A tyrosine on an exposed β-strand is the landmark of this site on the target, a DNA polymerase beta domain-containing protein region from Haloterrigena. Beside that strand, helices and loops form a surface of mixed hydrophobic and charged character. The binder is a 77-residue minibinder. Every structure and effect described here comes from prediction, and nothing has been measured.

Target: MAGVDLLESIGAVRIRETPQRNYVSIDPDRLQKDDSILAIEQSEFHEPIRAFVTRIREAVRETDAIEDVLGIVVFGSVARGEADRRSDIDLFVVVDGDRTSARRAVADTVADLSERRFDGDRFEFEPYVESAESARRAGPKLRKIFTEGVTVDGSERLHSIRKAVITDE

Starting binder: GIVRVNVDGQEFTVDVNSPEDIAELFRDAAKGDYNPENIEMSYDKADGFTEEEQMRVPFLRLRLYFFLRYLRYLRSQ

The predicted pose of the binder on its target:
């Protein structure tokens, strides 16, 4: 079952039914900045994704060649609510800093996370890592990620990159 | 199934089974200065809309809200 009942129970989503049409609206007063993860239908992925965000930010703080995490976007089957037991969690990570150093730090973080259990289960993470500079050159692939994906860690600079990729070059 | 999306007065139609339609919705929504609180999604229950598709609409609605909220945040600074 999708998590529609959860969204209604916290008052975030309201469905108004008429004989012909259903109308879906939200109550933004019931939502906070970090509630974007609620857009992920399959709630088993919530805690693994929260852990990923926390650990990536820690790893970046410990890496001199990387100044900041600009954003983290979940995409693929998890973002679409279509994941199965064999699905990886696809994550796009954008950093301000050296891309090679970022890929290494993220790979190390993923190795650690793959050993953890979340409510008894292990999860596979598949990161796609870019710098702010290299993200602008990745074009069409990033358009799909940004339109399909759920931003779970954002910044003003991430949104500038998103705007450039979605609307032009 | 077809979802009618009203974004701050602008009408769109989206087939929830079409990744291309969804991508176009988000691209078009990114071009405007739309208030993410003024979005309504609706669907006709008879219009070939499965129960599984109906249950996905709230999540699409929430995705669009957060997508636009962040864009609006940048512009409101």
């Amino acid at each position: 079952m999708a998590g529609v009942d959860l969204l209604e129970s916290i008052g975030a989503v309201r469905i108004r039914e008429t004989p012909q049409r259903n109308y879906v609206s939200i109550d933004p007063d019931r939502l906070q900045k970090d509630d974007s993860i609620l857009a992920i239908e399959q709630s088993e992925f919530h805690e693994p994704i929260r852990a990923f965000v926390t650990r990536i930010r820690e790893a970046v703080r410990e890496t001199d060649a990387i100044e900041d995490v600009l954003g983290i976007v979940v995409f693929g089957s998890v973002a679409r609510g279509e994941a199965d037991r064999r699905s990886d969690i696809d994550l796009f990570v954008v950093v301000d800093g050296d891309r090679t150093s970022a890929r290494r730090a993220v790979a190390d973080t993923v190795a650690d996370l793959s050993e953890r259990r979340f409510d008894g289960d292990r999860f596979e993470f598949e990161p796609y890592v870019e710098s702010a500079e290299s993200a602008r050159r990745a074009g069409p692939k990033l358009r799909k990620i940004f339109t399909e994906g759920v931003t779970v860690d954002g910044s003003e600079r991430l949104h500038s990159i998103r705007k450039a990729v979605i609307t032009d070059e | 199934g077809i979802v009618r999306v009203n974004v701050d007065g602008q009408e769109f139609t989206v087939d929830v089974n079409s990744p291309e339609d969804i991508a176009e919705l988000f691209r078009d929504a990114a071009k405007g200065d739309y208030n993410p609180e003024n979005i309504e999604m609706s669907y006709d229950k008879a219009d070939g809309f499965t129960e599984e598709e109906q249950m996905r609409v709230p999540f699409l609605r929430l995705r669009l809200y957060f997508f636009l909220r962040y864009l609006r945040y940048l512009r409101s600074q």

The binder's third strand pairs with the target strand carrying that tyrosine, Y23. Its second helix runs from target V4 and L7, past L31, to H159 and R162, while its first helix touches target T147 and I166. Mutations are always in the binder, and each design is compared with the parent, the best design so far.

## Design 1: positions 23 and 70

A23Q with Y70F is computed to be favorable. On the binder's second helix, Y70 lay against target G154 and H159 and hydrogen-bonded to the S155 backbone. F70 gives up that bond but contacts target K33, S36, T151, H159 and R162, so losing the hydroxyl may let the ring settle differently. Q23, on the first helix, only grazes target K144, T147 and E148. The credit cannot be divided, and both mutations pass into the new parent.

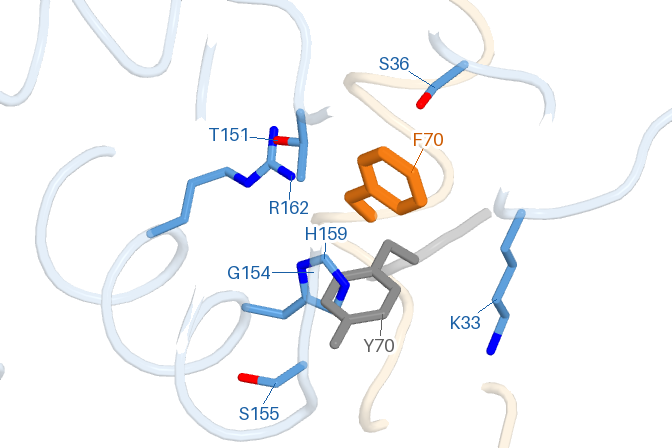
Y70F near target T151, S155, H159 and R162, with the old side chain gray, the new one orange and target residues blue. Each close-up shows one of several predicted models, with close polar atoms joined by dashes; some don't hold up in repeat predictions, and the text doesn't count them.

## Design 2: positions 62 and 63

L62R and R63H bring a large predicted loss, and the binder can no longer be placed reliably. L62, midway along the second helix, sat among target L7, V13, L31, L38 and A39, whereas R63 made only glancing contacts. Putting a charge in that hydrophobic pocket is the likelier cause. The parent stays.

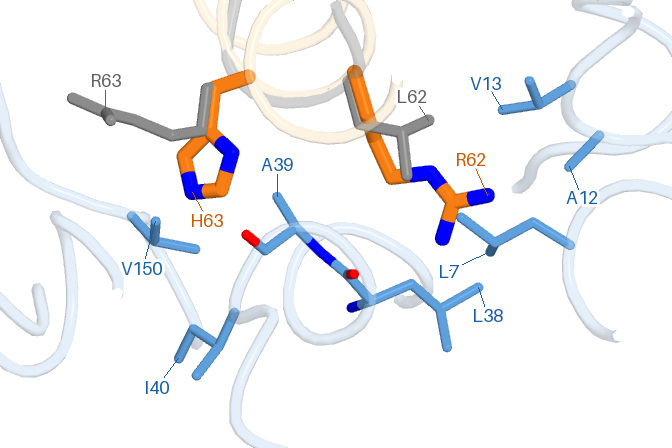
L62R and R63H laid onto the parent's pose, near target L7, V13, L38 and A39.

## Design 3: positions 61, 65 and 69

Together, R61K, Y65I and R69H are computed to be strongly unfavorable, leaving the binding mode unresolved. Along one face of the second helix, R61 rested against target V24 and I26, Y65 covered I26, P28 and L31, and R69 reached K33. Each replacement is smaller and may leave some of this surface uncovered. None is kept.

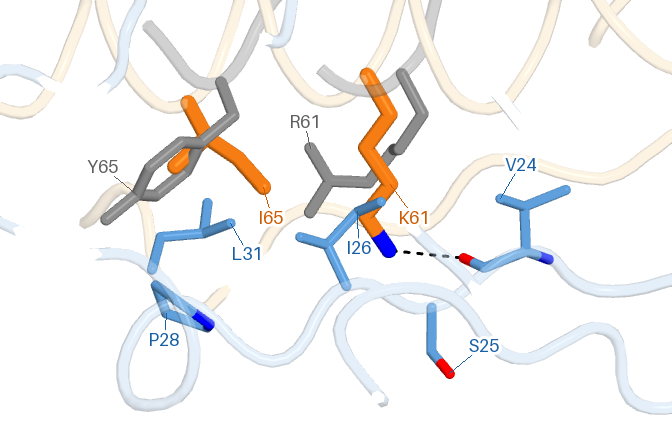
R61K and Y65I beside target V24, I26, P28 and L31.

## Design 4: positions 27, 59 and 66

The combination of R27M, F59Y and F66Y gives a predicted gain. On the second helix, Y59 retains the phenylalanine's contacts with target G3, L7, A39 and E41 and adds hydrogen bonds to the backbone of G3 and V4. Y66 stays against target L31 and S36 and bonds to the Q32 backbone. On the first helix, M27 reaches target I166, where R27 merely brushed T147.

Tyrosine plausibly suits both aromatic sites because its hydroxyl finds a backbone partner while its ring stays packed. No mutation is isolated, and all three enter the parent.

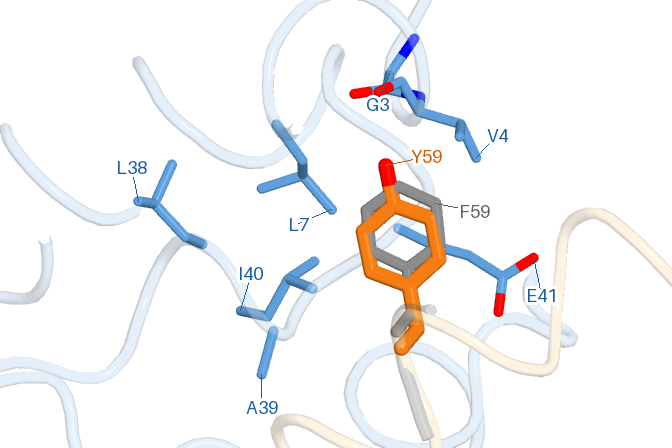
F59Y among target G3, V4, L7, A39, I40 and E41.

## Design 5: positions 26, 42 and 70

F26L, S42W and F70E are computed to be unfavorable. L26 still touches target T147. On the third strand, W42 lies against target R21 and Y23 but loses the serine's hydrogen bonds to R21. E70 replaces the ring with a hydrogen bond to target T151 and a salt bridge to R162. These exposed polar contacts may not repay what is lost, and the parent is retained.

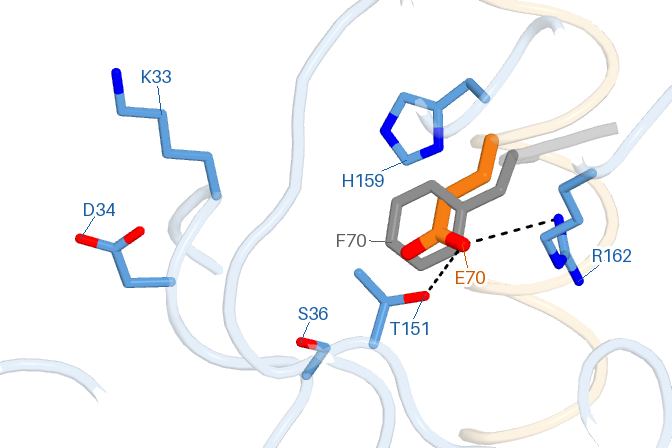
F70E near target T151, H159 and R162.

## Design 6: positions 40 and 65

A large predicted loss follows E40F and Y65M, with no dependable placement of the binder. E40, on the third strand, lay against target Y23, and Y65 spanned I26, P28 and L31. Methionine is hydrophobic but lacks the flat face that may suit the target's proline, although E40F could also be responsible. Both are dropped.

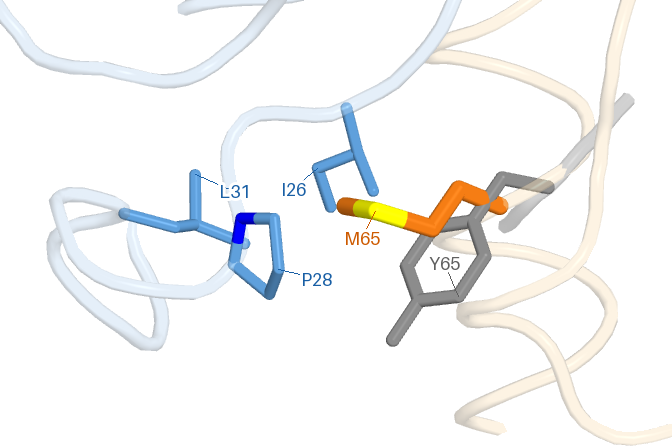
Y65M beside target I26, P28 and L31.

## Design 7: positions 4, 59 and 63

R4L, Y59F and R63S prove strongly unfavorable in the calculation, which finds no convincing complex. R4L removes a first-strand charge near the like-charged target R21, and Y59F removes the hydroxyl that reached the backbone of target G3 and V4. Earlier parents docked with F59, however, and R63 made little contact, so the contacts do not explain a loss this large. The parent stands.

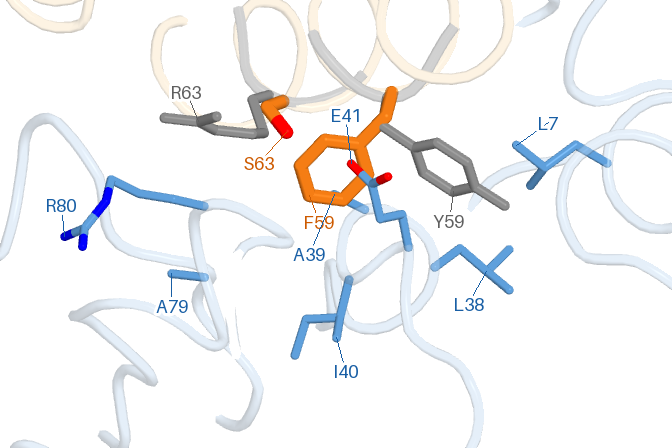
Y59F and R63S laid onto the parent's pose, near target L7, A39, E41 and R80.

## Design 8: positions 62, 63 and 74

With L62D, R63Y and L74M the predicted loss is severe and the docking uncertain. Aspartate brings a short, charged side chain to the leucine's place among target L7, V13, L31 and A39, where shedding water should be costly. L74, at the helix end against target E156 and S160, undergoes a milder change. Position 63 again changes alongside 62 and cannot be cleared. Nothing carries forward.

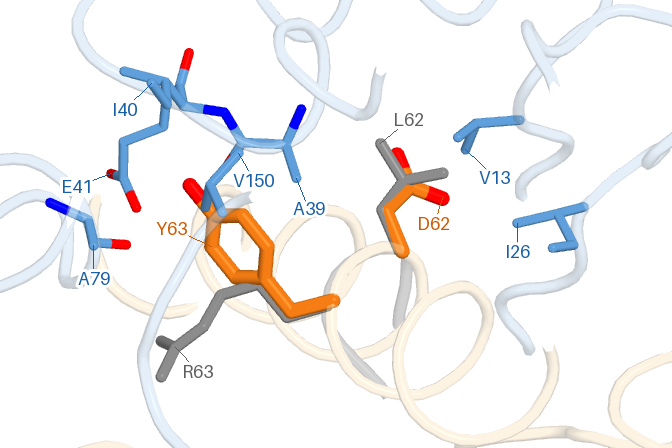
L62D and R63Y laid onto the parent's pose, near target V13, I26, A39 and I40.

## Design 9: positions 45, 58 and 70

K45G, P58F and F70Y are computed to be highly unfavorable. K45, in the loop after the third strand, hydrogen-bonded to the backbone of target T18 and Q20, and glycine keeps only faint contact with that region. On the second helix, F58 touches target V4 and V13 but loses the proline's contact with V24. Y70 preserves most of the ring's contacts and bonds to the target K33 backbone. The lost loop anchor and the bulk at 58 seem the better suspects, and the parent is unchanged.

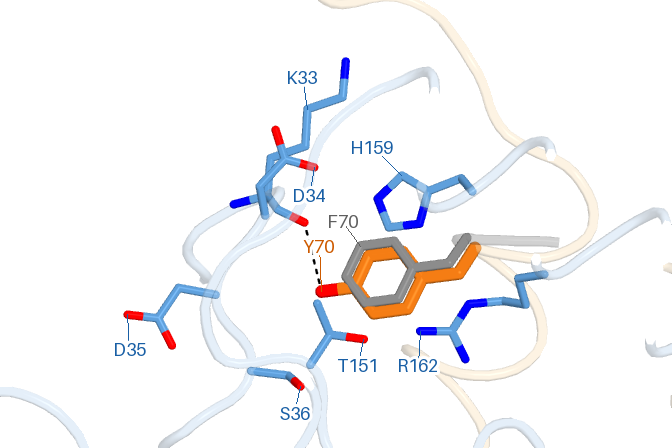
F70Y near target K33, T151, H159 and R162.

## Design 10: positions 65 and 70

Pairing Y65V with F70K produces a large predicted loss and no trustworthy binding mode. Both remove rings from the second helix. Valine probably cannot cover target I26, P28 and L31, and it favors helices poorly. Lysine puts a positive charge where F70 lay against target H159 and R162. Neither is adopted.

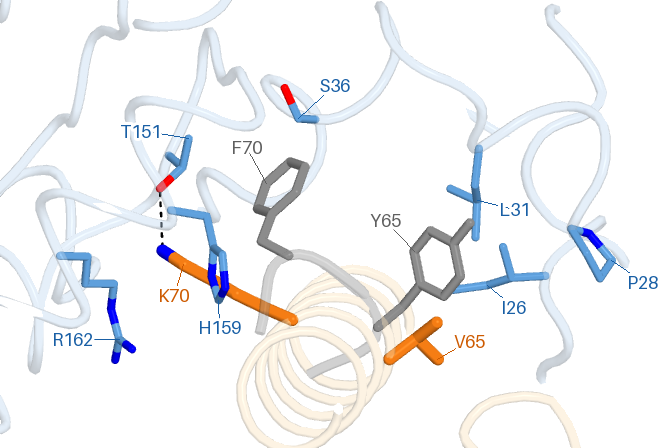
F70K and Y65V with target I26, P28, L31, H159 and R162.

## Design 11: positions 43 and 71

Y43P plus L71M is computed to be very unfavorable, and the binder's position becomes indeterminate. Y43 bonded to target N22 both backbone to backbone and through a side chain. Proline has no amide hydrogen and distorts strands, so it probably disrupts this pairing. Replacing L71, against target K163 and I166, with methionine looks gentler. The parent remains.

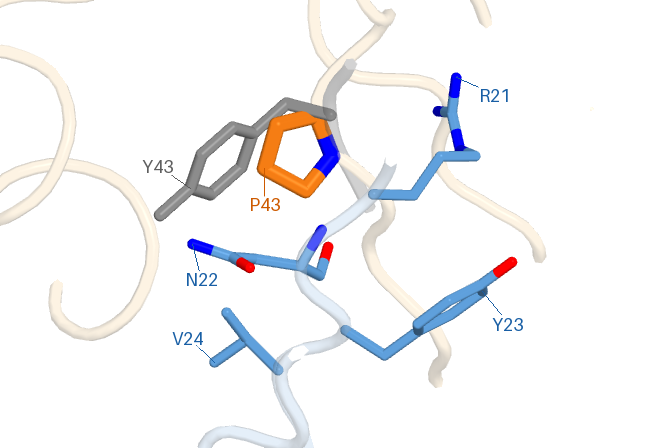
Y43P laid onto the parent's pose, beside target R21, N22, Y23 and V24.

## Design 12: positions 37, 45 and 56

For E37K, K45D and R56F, the predicted loss is again large, with no settled complex. The binder's loop residues both reverse charge: E37, which touched target P28, and K45, which held the backbone of T18 and Q20. Aspartate cannot donate a side-chain hydrogen bond as lysine can. R56F also removes the second helix's salt bridge to target E82. Any of these could contribute, and all are discarded.

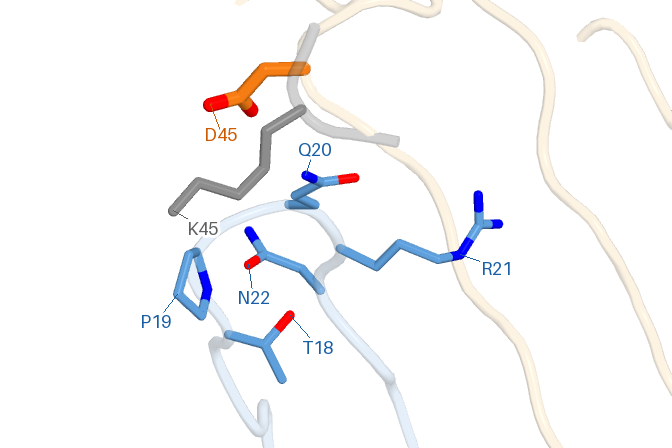
K45D laid onto the parent's pose, beside target T18, P19, Q20 and N22.

## Design 13: positions 40, 42 and 54

E40L, S42A and Q54N come out as a steep predicted loss, without a credible docked arrangement. E40 and S42 both lay against target Y23, and S42 also hydrogen-bonded to R21, while Q54 only skimmed N22. Alanine lacks the serine's hydroxyl, and the result hints that this face of the strand prefers polar side chains. The parent is kept.

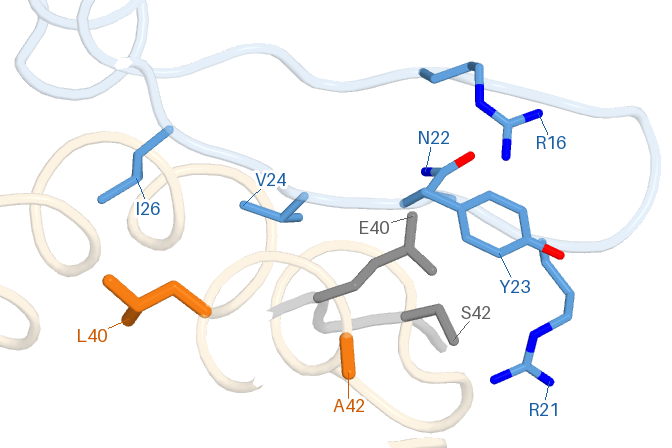
S42A and E40L laid onto the parent's pose, near target R21, Y23 and V24.

## Design 14: positions 46, 62 and 70

The set A46P, L62K and F70L is computed to be sharply unfavorable, and its placement is unreliable. A46 had no lasting target contact, though proline could reshape its loop. L70 lacks the ring that met target H159 and R162. K62 brings charge to the pocket of target L7, V13, L31 and A39, which, as with arginine and aspartate, probably carries a heavy cost. The set is not kept.

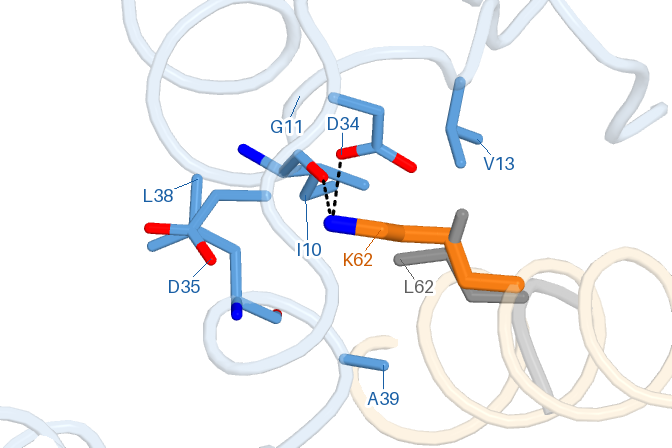
L62K near target V13, D35, L38 and A39.

## Design 15: positions 26 and 71

F26L with L71E amounts to a predicted loss. L26 keeps its contact with target T147. E71 gains a hydrogen bond to target H159 and salt bridges to R162 and K163, but gives up the leucine's contact with I166. Nearby, binder F67 loses target F146 and T147. Hydrophobic packing may be worth more here than charge pairing, though F26L could share the blame. The parent holds.

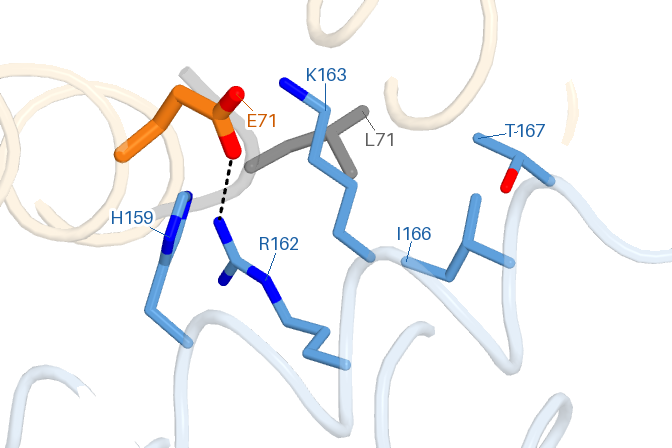
L71E among target H159, R162, K163 and I166.

## Design 16: positions 56, 70 and 74

R56Q, F70A and L74W are computed to be unfavorable. Q56 loses the salt bridge to target E82, and A70 scarcely reaches H159 and R162. W74 spreads over target S155, E156 and H159, where leucine met E156 and S160, but this apparently does not compensate. The mutations are not taken forward.

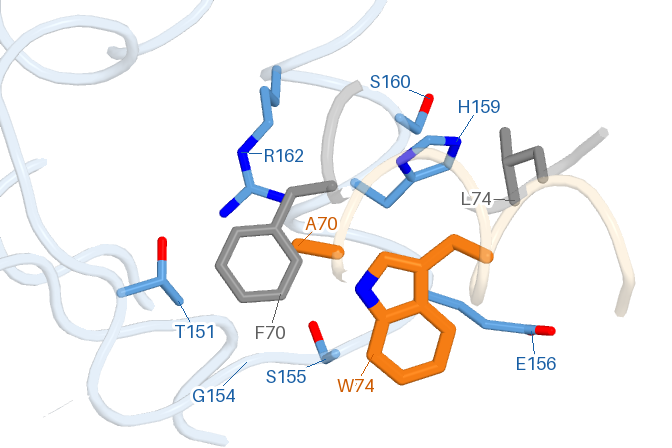
F70A and L74W near target S155, E156, H159 and R162.

## What the predictions favor

The best overall is design 4, which carries A23Q, R27M, F59Y, F66Y and Y70F. It is a predicted gain over the start, and its interface is modelled with confidence.

Final binder: GIVRVNVDGQEFTVDVNSPEDIQELFMDAAKGDYNPENIEMSYDKADGFTEEEQMRVPYLRLRLYYFLRFLRYLRSQ

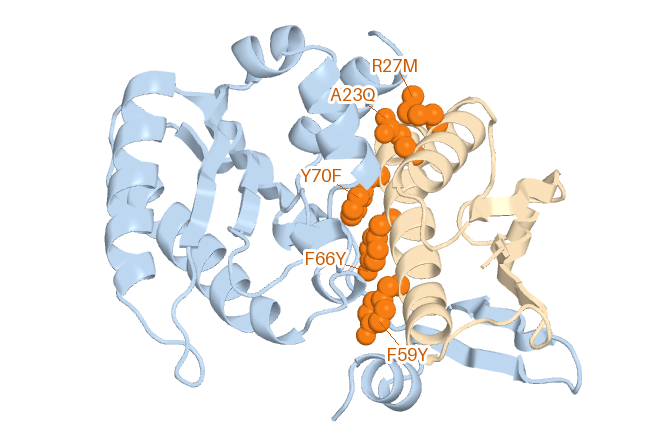
The final complex, with the target pale blue, the binder pale orange and side chains that differ from the start as orange spheres.

Because mutations always came in groups, preferences at single positions are inferences. The predictions favor an intact binder strand at 41–43, paired with target N22–V24, with polar E40 and S42 facing Y23 and with K45 holding the T18–Q20 loop. On the second helix they favor compact P58, hydrophobic L62 in the pocket of target L7, V13, L31 and A39, and aromatic Y65 over I26, P28 and L31. Tyrosines at binder 59 and 66 combine packing with bonds to the target backbone, and R56 supplies a salt bridge to target E82. Toward the far end, the preference is for F70 against target H159 and R162, with L71 and M27 on I166.

The changes to avoid are charge at binder 62, proline in the pairing strand, loss of the lysine at 45, and removal of the rings at 65 or 70. Trading hydrophobic contact at 70 or 71 for salt bridges also brings no predicted benefit in the combinations tried.